# Designing a minibinder against a Beutenbergiaceae nucleotidyltransferase domain-containing protein

The site on this nucleotidyltransferase domain-containing protein from Beutenbergiaceae posed a problem of mixed chemistry. Aromatic rings and prolines lay among acidic side chains, so a binder had to cover nonpolar surface while accommodating nearby charges. All structures and outcomes here were computed, and none was measured.

Target sequence, possibly a single domain: MEGDLLRIGRHRATLAEVEETFVYRAPFVHERKVLWEAFSVYRSLIGRYLPSVRYWINGGFATHKAWAPPDDIDVCVIAPPADYEAAGPVLFDLFTDTGPPRVQPMSGLVDAFPMPGGLKEDGAYWYDLWSQVRGADGNRDYSRSKGFLEVMPDEHQ

Starting minibinder, 87 residues: MSEEELRRAKEELAEVAREIIRVREEVEDEEERDRRLSQLFVRFMKIAGSYGFSFKEVVEYAAEMLGISDEEARRLLYYYVFYAPRQ

This is the structural model for those sequences.
Amino acid sequence: MEGDLLRIGRHRATLAEVEETFVYRAPFVHERKVLWEAFSVYRSLIGRYLPSVRYWINGGFATHKAWAPPDDIDVCVIAPPADYEAAGPVLFDLFTDTGPPRVQPMSGLVDAFPMPGGLKEDGAYWYDLWSQVRGADGNRDYSRSKGFLEVMPDEHQ
Amino acid sequence: MSEEELRRAKEELAEVAREIIRVREEVEDEEERDRRLSQLFVRFMKIAGSYGFSFKEVVEYAAEMLGISDEEARRLLYYYVFYAPRQ
Repeated sequence: MEGDLLRIGRHRATLAEVEETFVYRAPFVHERKVLWEAFSVYRSLIGRYLPSVRYWINGGFATHKAWAPPDDIDVCVIAPPADYEAAGPVLFDLFTDTGPPRVQPMSGLVDAFPMPGGLKEDGAYWYDLWSQVRGADGNRDYSRSKGFLEVMPDEHQ
Repeated sequence: MSEEELRRAKEELAEVAREIIRVREEVEDEEERDRRLSQLFVRFMKIAGSYGFSFKEVVEYAAEMLGISDEEARRLLYYYVFYAPRQ
């Protein structure tokens, strides 16, 4: 961490490392724990449909901002296109609908978008978008850039 | 699925498809048009999901209702459902 932000780039971390850094060692531990638990349930639901899933985590959760707790955990759900097609449209109950009205999974605690792997522009697009920093007013802060998290398989246990 | 339930499902999808056509014809601002189309294609997917349709069936119904090929319907679904909502 550099101050309250990850350094620019893709930061690989296990689930345990993310939890330690962004729940237990971050401001607003209680609120962050609720988000982390919602994400745990979310991953179980996704796993029913997407056997080879990976996650990128971004947003206020992936910061140590101290002026307010994060409202949700922002995730990109990465899986092969064939897996998305086999899962079918029912899977879209588990993704954010931008509306109007905006509806997010897990009673609003998870903000999730699909990312079929193998679309070569998707990685670059999401890398640029998720490197952006937003200030307390919600607008992009062009004077700062930040990283995001790529969740790796847990090698513990 | 009953014959009557299938008819209702197709009518719900057709209503969304008609709005997709209207937005493509009437919304001149590209960013607003893409935003509206993404919302509509996502709604199309969610309706299909509520009735238990496969992805293949969604592509076929979208192609039929929009008057385009299966391949073009698949490309539109990929763009507006998977890619465009994040722009």

A script chose the mutations, all in the binder. Each mutant was built from and compared with the template, meaning the best design up to that point.

## 1. Positions 39 and 55

The first mutant had methionine in place of Gln39 and asparagine in place of Phe55. Gln39, in helix 2, had hydrogen-bonded to the backbone of target Gly99, while Phe55, in helix 3, had rested against target Glu85.

The pair was computed to be strongly unfavorable and was discarded. No reliable binding mode emerged. Methionine cannot donate that hydrogen bond and asparagine lacks a ring, so either change could have been responsible.

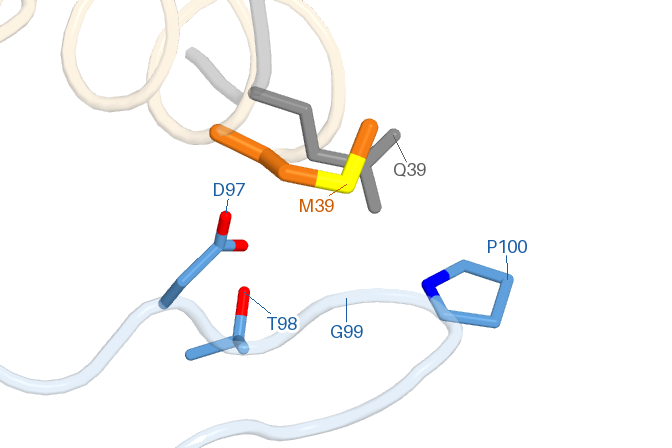
Methionine in place of Gln39 near target Asp97 to Pro100, with the old side chain gray, the new one orange and target residues blue. Each close-up shows one of several predicted models, with close polar atoms joined by dashes; the description keeps to bonds found in a majority of the models.

## 2. Positions 45 and 81

Leucine in place of Met45 came with tyrosine in place of Val81. Met45, in helix 2, had touched target Pro89 and Phe92, and Val81, in helix 4, had also met Phe92.

This mutant underperformed badly in silico, leaving the template unchanged. Its placement on the target was uncertain. Reshaping both side chains around the same target ring may have spoiled their fit.

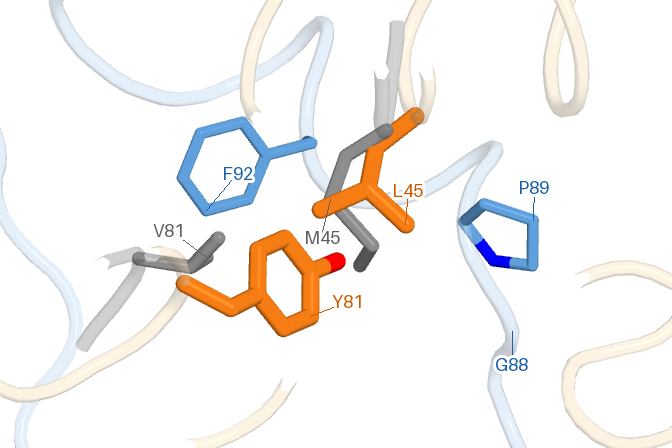
Leucine in place of Met45 and tyrosine in place of Val81, with target Gly88, Pro89 and Phe92.

## 3. Positions 55 and 78

Glutamine in place of Phe55 was paired with isoleucine in place of Tyr78. Both old residues had engaged target Glu85, the helix 4 tyrosine through a hydrogen bond.

The mutations were predicted to destabilize the complex severely and were dropped. No dependable arrangement was found, plausibly because Glu85 lost an aromatic neighbor and its tyrosine partner together.

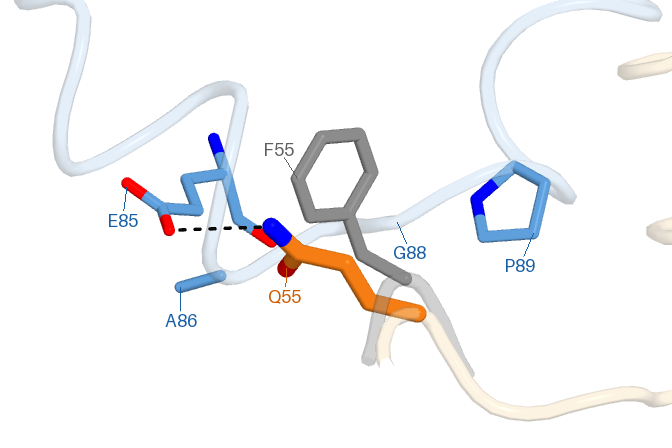
Glutamine in place of Phe55, beside target Glu85, Ala86, Gly88 and Pro89.

## 4. Positions 58 and 82

This mutant carried alanine in place of Val58 and leucine in place of Phe82. Val58, in helix 3, had touched target Pro89. Phe82, in the loop after helix 4, had nestled among target Tyr84, Phe92, Pro114 and Pro116.

The pair was expected to reduce affinity and was not kept. Ala58 only grazed Pro89, while Leu82 lost Tyr84 but retained its other partners. Both smaller side chains probably left nonpolar surface less well covered.

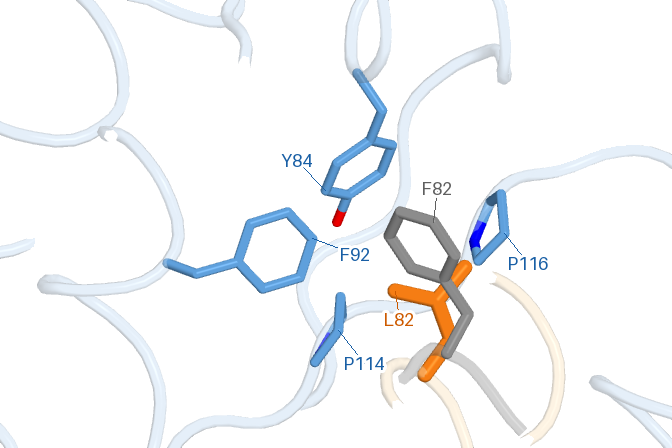
Leucine in place of Phe82, among target Tyr84, Phe92, Pro114 and Pro116.

## 5. Positions 43 and 74

Lysine in place of Arg43 accompanied glutamate in place of Arg74. Arg43, in helix 2, had only skimmed target Pro100, whereas Arg74, in helix 4, had formed a salt bridge with target Glu85.

The mutant fell far behind the template in silico and was set aside. It had no trustworthy docked position. The charge reversal was the likelier cause, since it would turn attraction to Glu85 into repulsion, but it was not tested alone.

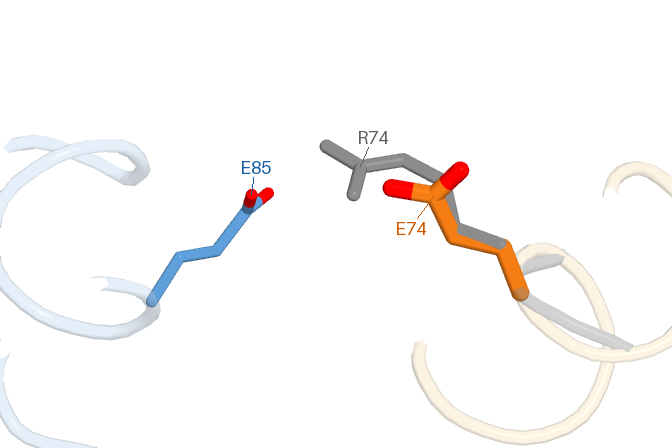
Glutamate in place of Arg74 near target Glu85, with the mutant overlaid on the template's pose.

## 6. Positions 42 and 55

Leucine in place of Val42 was combined with asparagine in place of Phe55. Val42, in helix 2, had scarcely reached target Asp97, and Phe55 had lain against target Glu85.

A large loss of affinity was predicted, so the template stayed. The complex could not be modelled with confidence. Asn55 had also appeared in mutant 1, which cast suspicion on the missing ring without clearing Leu42.

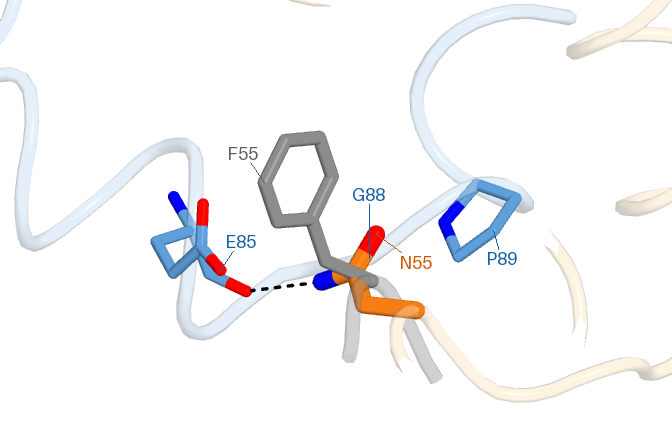
Asparagine in place of Phe55, beside target Glu85, Gly88 and Pro89.

## 7. Position 42

The only mutation was phenylalanine in place of Val42, a residue in marginal contact with target Asp97.

It was computed to be favorable, and the mutant became the template. Phe42 reached target Phe92, Phe95, Thr96 and Asp97, although binder Lys46 lost its salt bridge to Asp97. The ring apparently covered a partly aromatic patch beyond valine's reach, outweighing the lost ion pair.

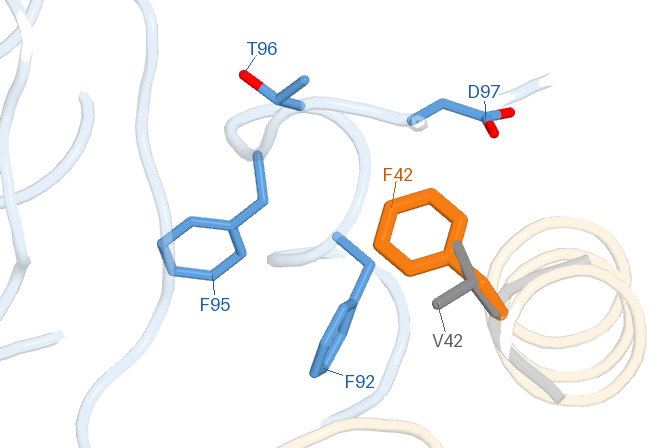
Phenylalanine in place of Val42, with target Phe92, Phe95, Thr96 and Asp97.

## 8. Position 87

Next came aspartate in place of Gln87, the binder's last residue, which in this template only brushed target Arg102.

Expected affinity was essentially unchanged, and the mutation was not adopted. Asp87 touched Arg102 just as lightly. A chain end may be too mobile to profit from an opposite charge nearby.

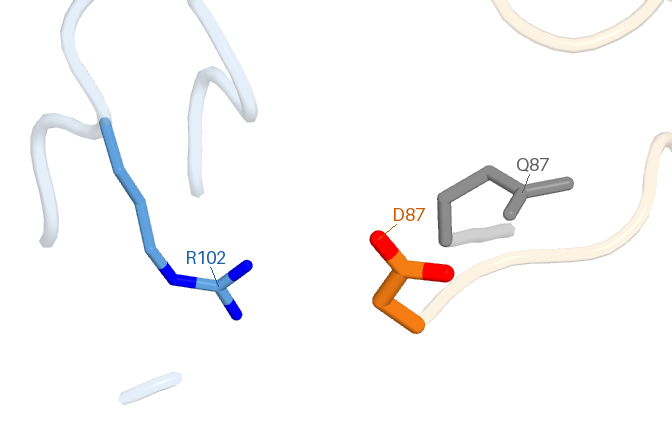
Aspartate in place of Gln87, near target Arg102.

## 9. Positions 78 and 82

Asparagine in place of Tyr78 came with isoleucine in place of Phe82. Tyr78 had leaned on and hydrogen-bonded to target Glu85, and Phe82 had contacted target Tyr84, Phe92, Pro114 and Pro116.

The mutant underperformed in silico and went no further. Asn78 made no lasting contact with the target, and Ile82 kept only Pro116. Both replacements seemed too short to do the work of the rings.

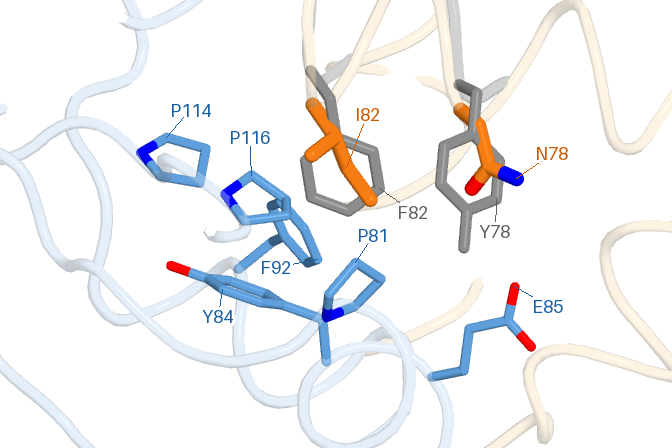
Asparagine in place of Tyr78 and isoleucine in place of Phe82, with target Pro81, Tyr84, Glu85, Phe92, Pro114 and Pro116.

## 10. Position 45

This mutant had just glutamate in place of Met45, which had lain against target Pro89 and Phe92.

Sharp destabilization of the complex was predicted, and the template was retained. No convincing binding mode remained. A carboxylate is costly to strip of water, and a proline and a phenyl ring would probably offer little in return.

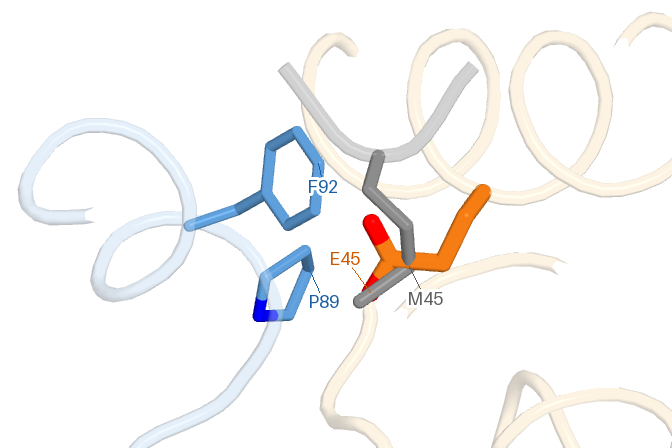
Glutamate in place of Met45, by target Pro89 and Phe92.

## 11. Position 39

Serine in place of Gln39 was tried alone. The glutamine had touched target Gly99 and hydrogen-bonded to its backbone.

The mutation was computed to be about neutral and was not carried forward. Ser39 preserved the hydrogen bond without the close packing, suggesting that the polar link mattered more than side-chain length.

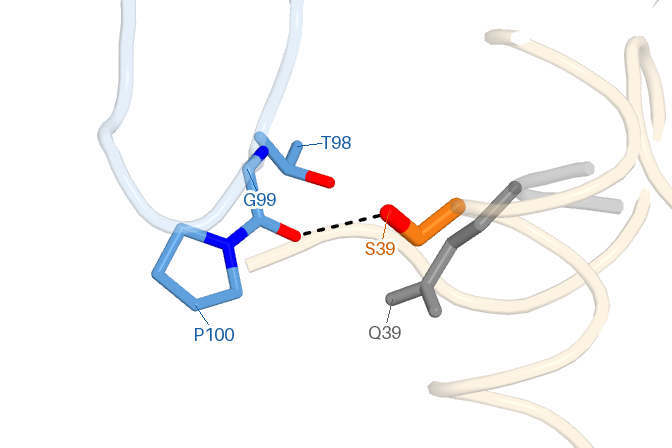
Serine in place of Gln39, near target Thr98, Gly99 and Pro100.

## 12. Positions 42 and 46

Histidine in place of Phe42 was joined by glutamate in place of Lys46. Phe42 had covered target Phe92, Phe95, Thr96 and Asp97, while Lys46, also in helix 2, had touched Phe92.

The pair was expected to reduce affinity greatly and was abandoned. The binder could not be placed reliably. A more polar ring may have suited the patch poorly, or Glu46 may have been repelled by target Asp93 and Asp97.

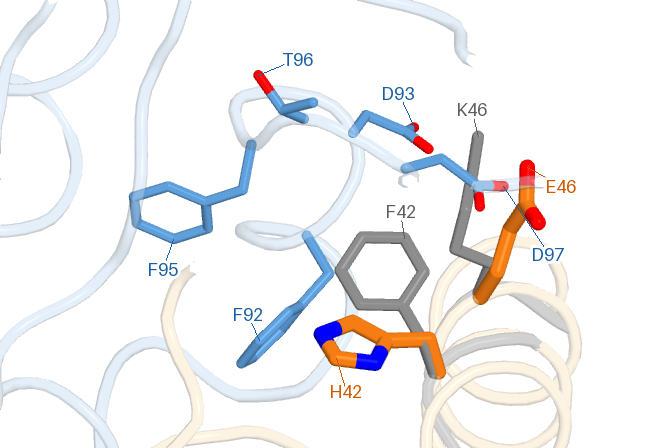
Histidine in place of Phe42 and glutamate in place of Lys46, overlaid on the template's pose, with target Phe92, Asp93, Phe95, Thr96 and Asp97.

## 13. Positions 55 and 81

Histidine in place of Phe55 was paired with tyrosine in place of Val81. The old residues had contacted target Glu85 and Phe92, respectively.

The combination was computed to be unfavorable, so the template stood. His55 still met Glu85, and Tyr81 touched Phe92 and target Pro116. Binder Lys46 gained a salt bridge to target Asp93, Tyr78 reached Pro116, and Phe82 reached target Asp122. However, Phe82 left target Tyr84 and Phe92, and binder Val58 left target Pro89. The bulky tyrosine may have displaced its neighbors.

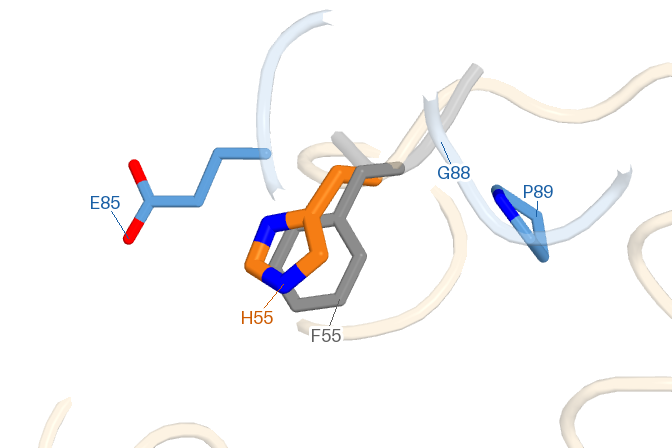
Histidine in place of Phe55, beside target Glu85, Gly88 and Pro89.

## 14. Positions 55 and 86

Tryptophan in place of Phe55 came with aspartate in place of Arg86. Phe55 had rested on target Glu85. Arg86, in the terminal loop, had touched target Phe113 and Trp126 and hydrogen-bonded to the backbone of target Pro114.

This mutant outperformed the template in silico and replaced it. The binder settled into a different position, with Trp55 still against Glu85 and binder Tyr78 now touching target Pro81. Asp86 had no persistent partner. The larger ring or a rearranged tail may have helped, but the contacts did not show which.

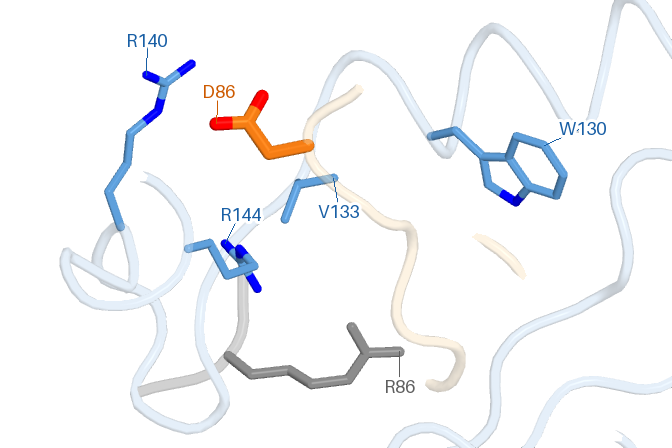
Aspartate in place of Arg86, with the old binder overlaid on the new pose and target Trp130, Val133, Arg140 and Arg144 drawn.

## 15. Positions 39 and 49

Leucine in place of Gln39 accompanied isoleucine in place of Gly49. Gln39 had hydrogen-bonded to the backbone of target Gly99, and Gly49, in helix 2, had lightly touched target Pro89 and Val90.

The mutations were predicted to destabilize the complex heavily, and neither was kept. The binding geometry was left unresolved. Leucine cannot supply the hydrogen bond, and isoleucine may have crowded the space beside Pro89.

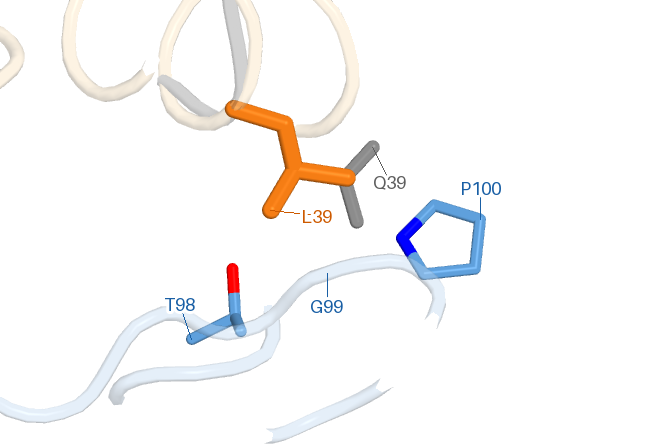
Leucine in place of Gln39, overlaid on the template's pose near target Thr98, Gly99 and Pro100.

## 16. Positions 53 and 78

Methionine in place of Phe53 was combined with lysine in place of Tyr78. Phe53, in a loop, had grazed target Pro89. Tyr78 had contacted target Pro81, Glu85 and Trp126, with a hydrogen bond to Glu85.

Lower affinity was expected, and the template was kept. The binder moved, and its Lys46 lost contact with target Asp93. Met53 remained marginal, while Lys78 only formed a salt bridge with Glu85. That ion pair probably could not replace the ring's broader contact.

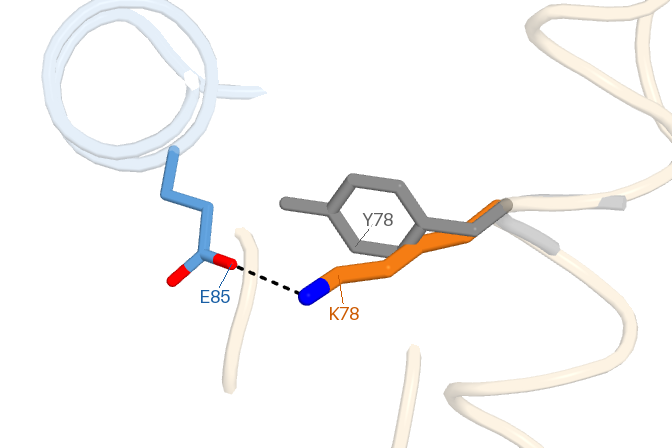
Lysine in place of Tyr78 near target Glu85, with the old binder overlaid on the new pose.

## The final design

Mutant 14 was best overall, with phenylalanine in place of Val42, tryptophan in place of Phe55 and aspartate in place of Arg86. It far outperformed the starting design in silico, and its interface was predicted with confidence.

Final sequence: MSEEELRRAKEELAEVAREIIRVREEVEDEEERDRRLSQLFFRFMKIAGSYGFSWKEVVEYAAEMLGISDEEARRLLYYYVFYAPDQ

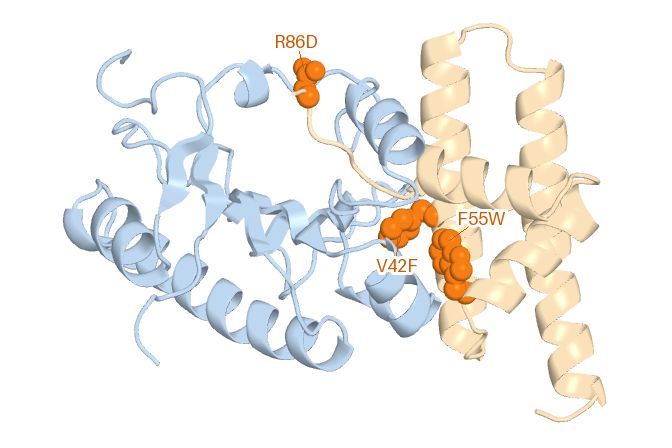
The final complex, with the target pale blue, the binder pale orange and side chains that differ from the start as orange spheres.

## What the predictions favored

Around target Pro89 and Phe92, the predictions favored nonpolar cover from binder Phe42, Met45, Val58, Val81 and Phe82. The clearest evidence came from single mutations: phenylalanine helped at 42, and glutamate was strongly disfavored at 45.

Around target Glu85, they favored a large aromatic ring at binder position 55, a positive charge at 74 and tyrosine at 78, although these positions were only tested in pairs. Binder position 39 appeared to need a hydrogen-bond donor for the target's Gly99 backbone, with glutamine or serine serving. Position 87 tolerated aspartate, and the arginine at 86 was dispensable alongside Trp55.

The paired mutants argued, less directly, against acids at binder positions 46 and 74, nonpolar residues at 39, added bulk at 49 and 81, a smaller residue at 58, and giving up the rings at 55, 78 and 82.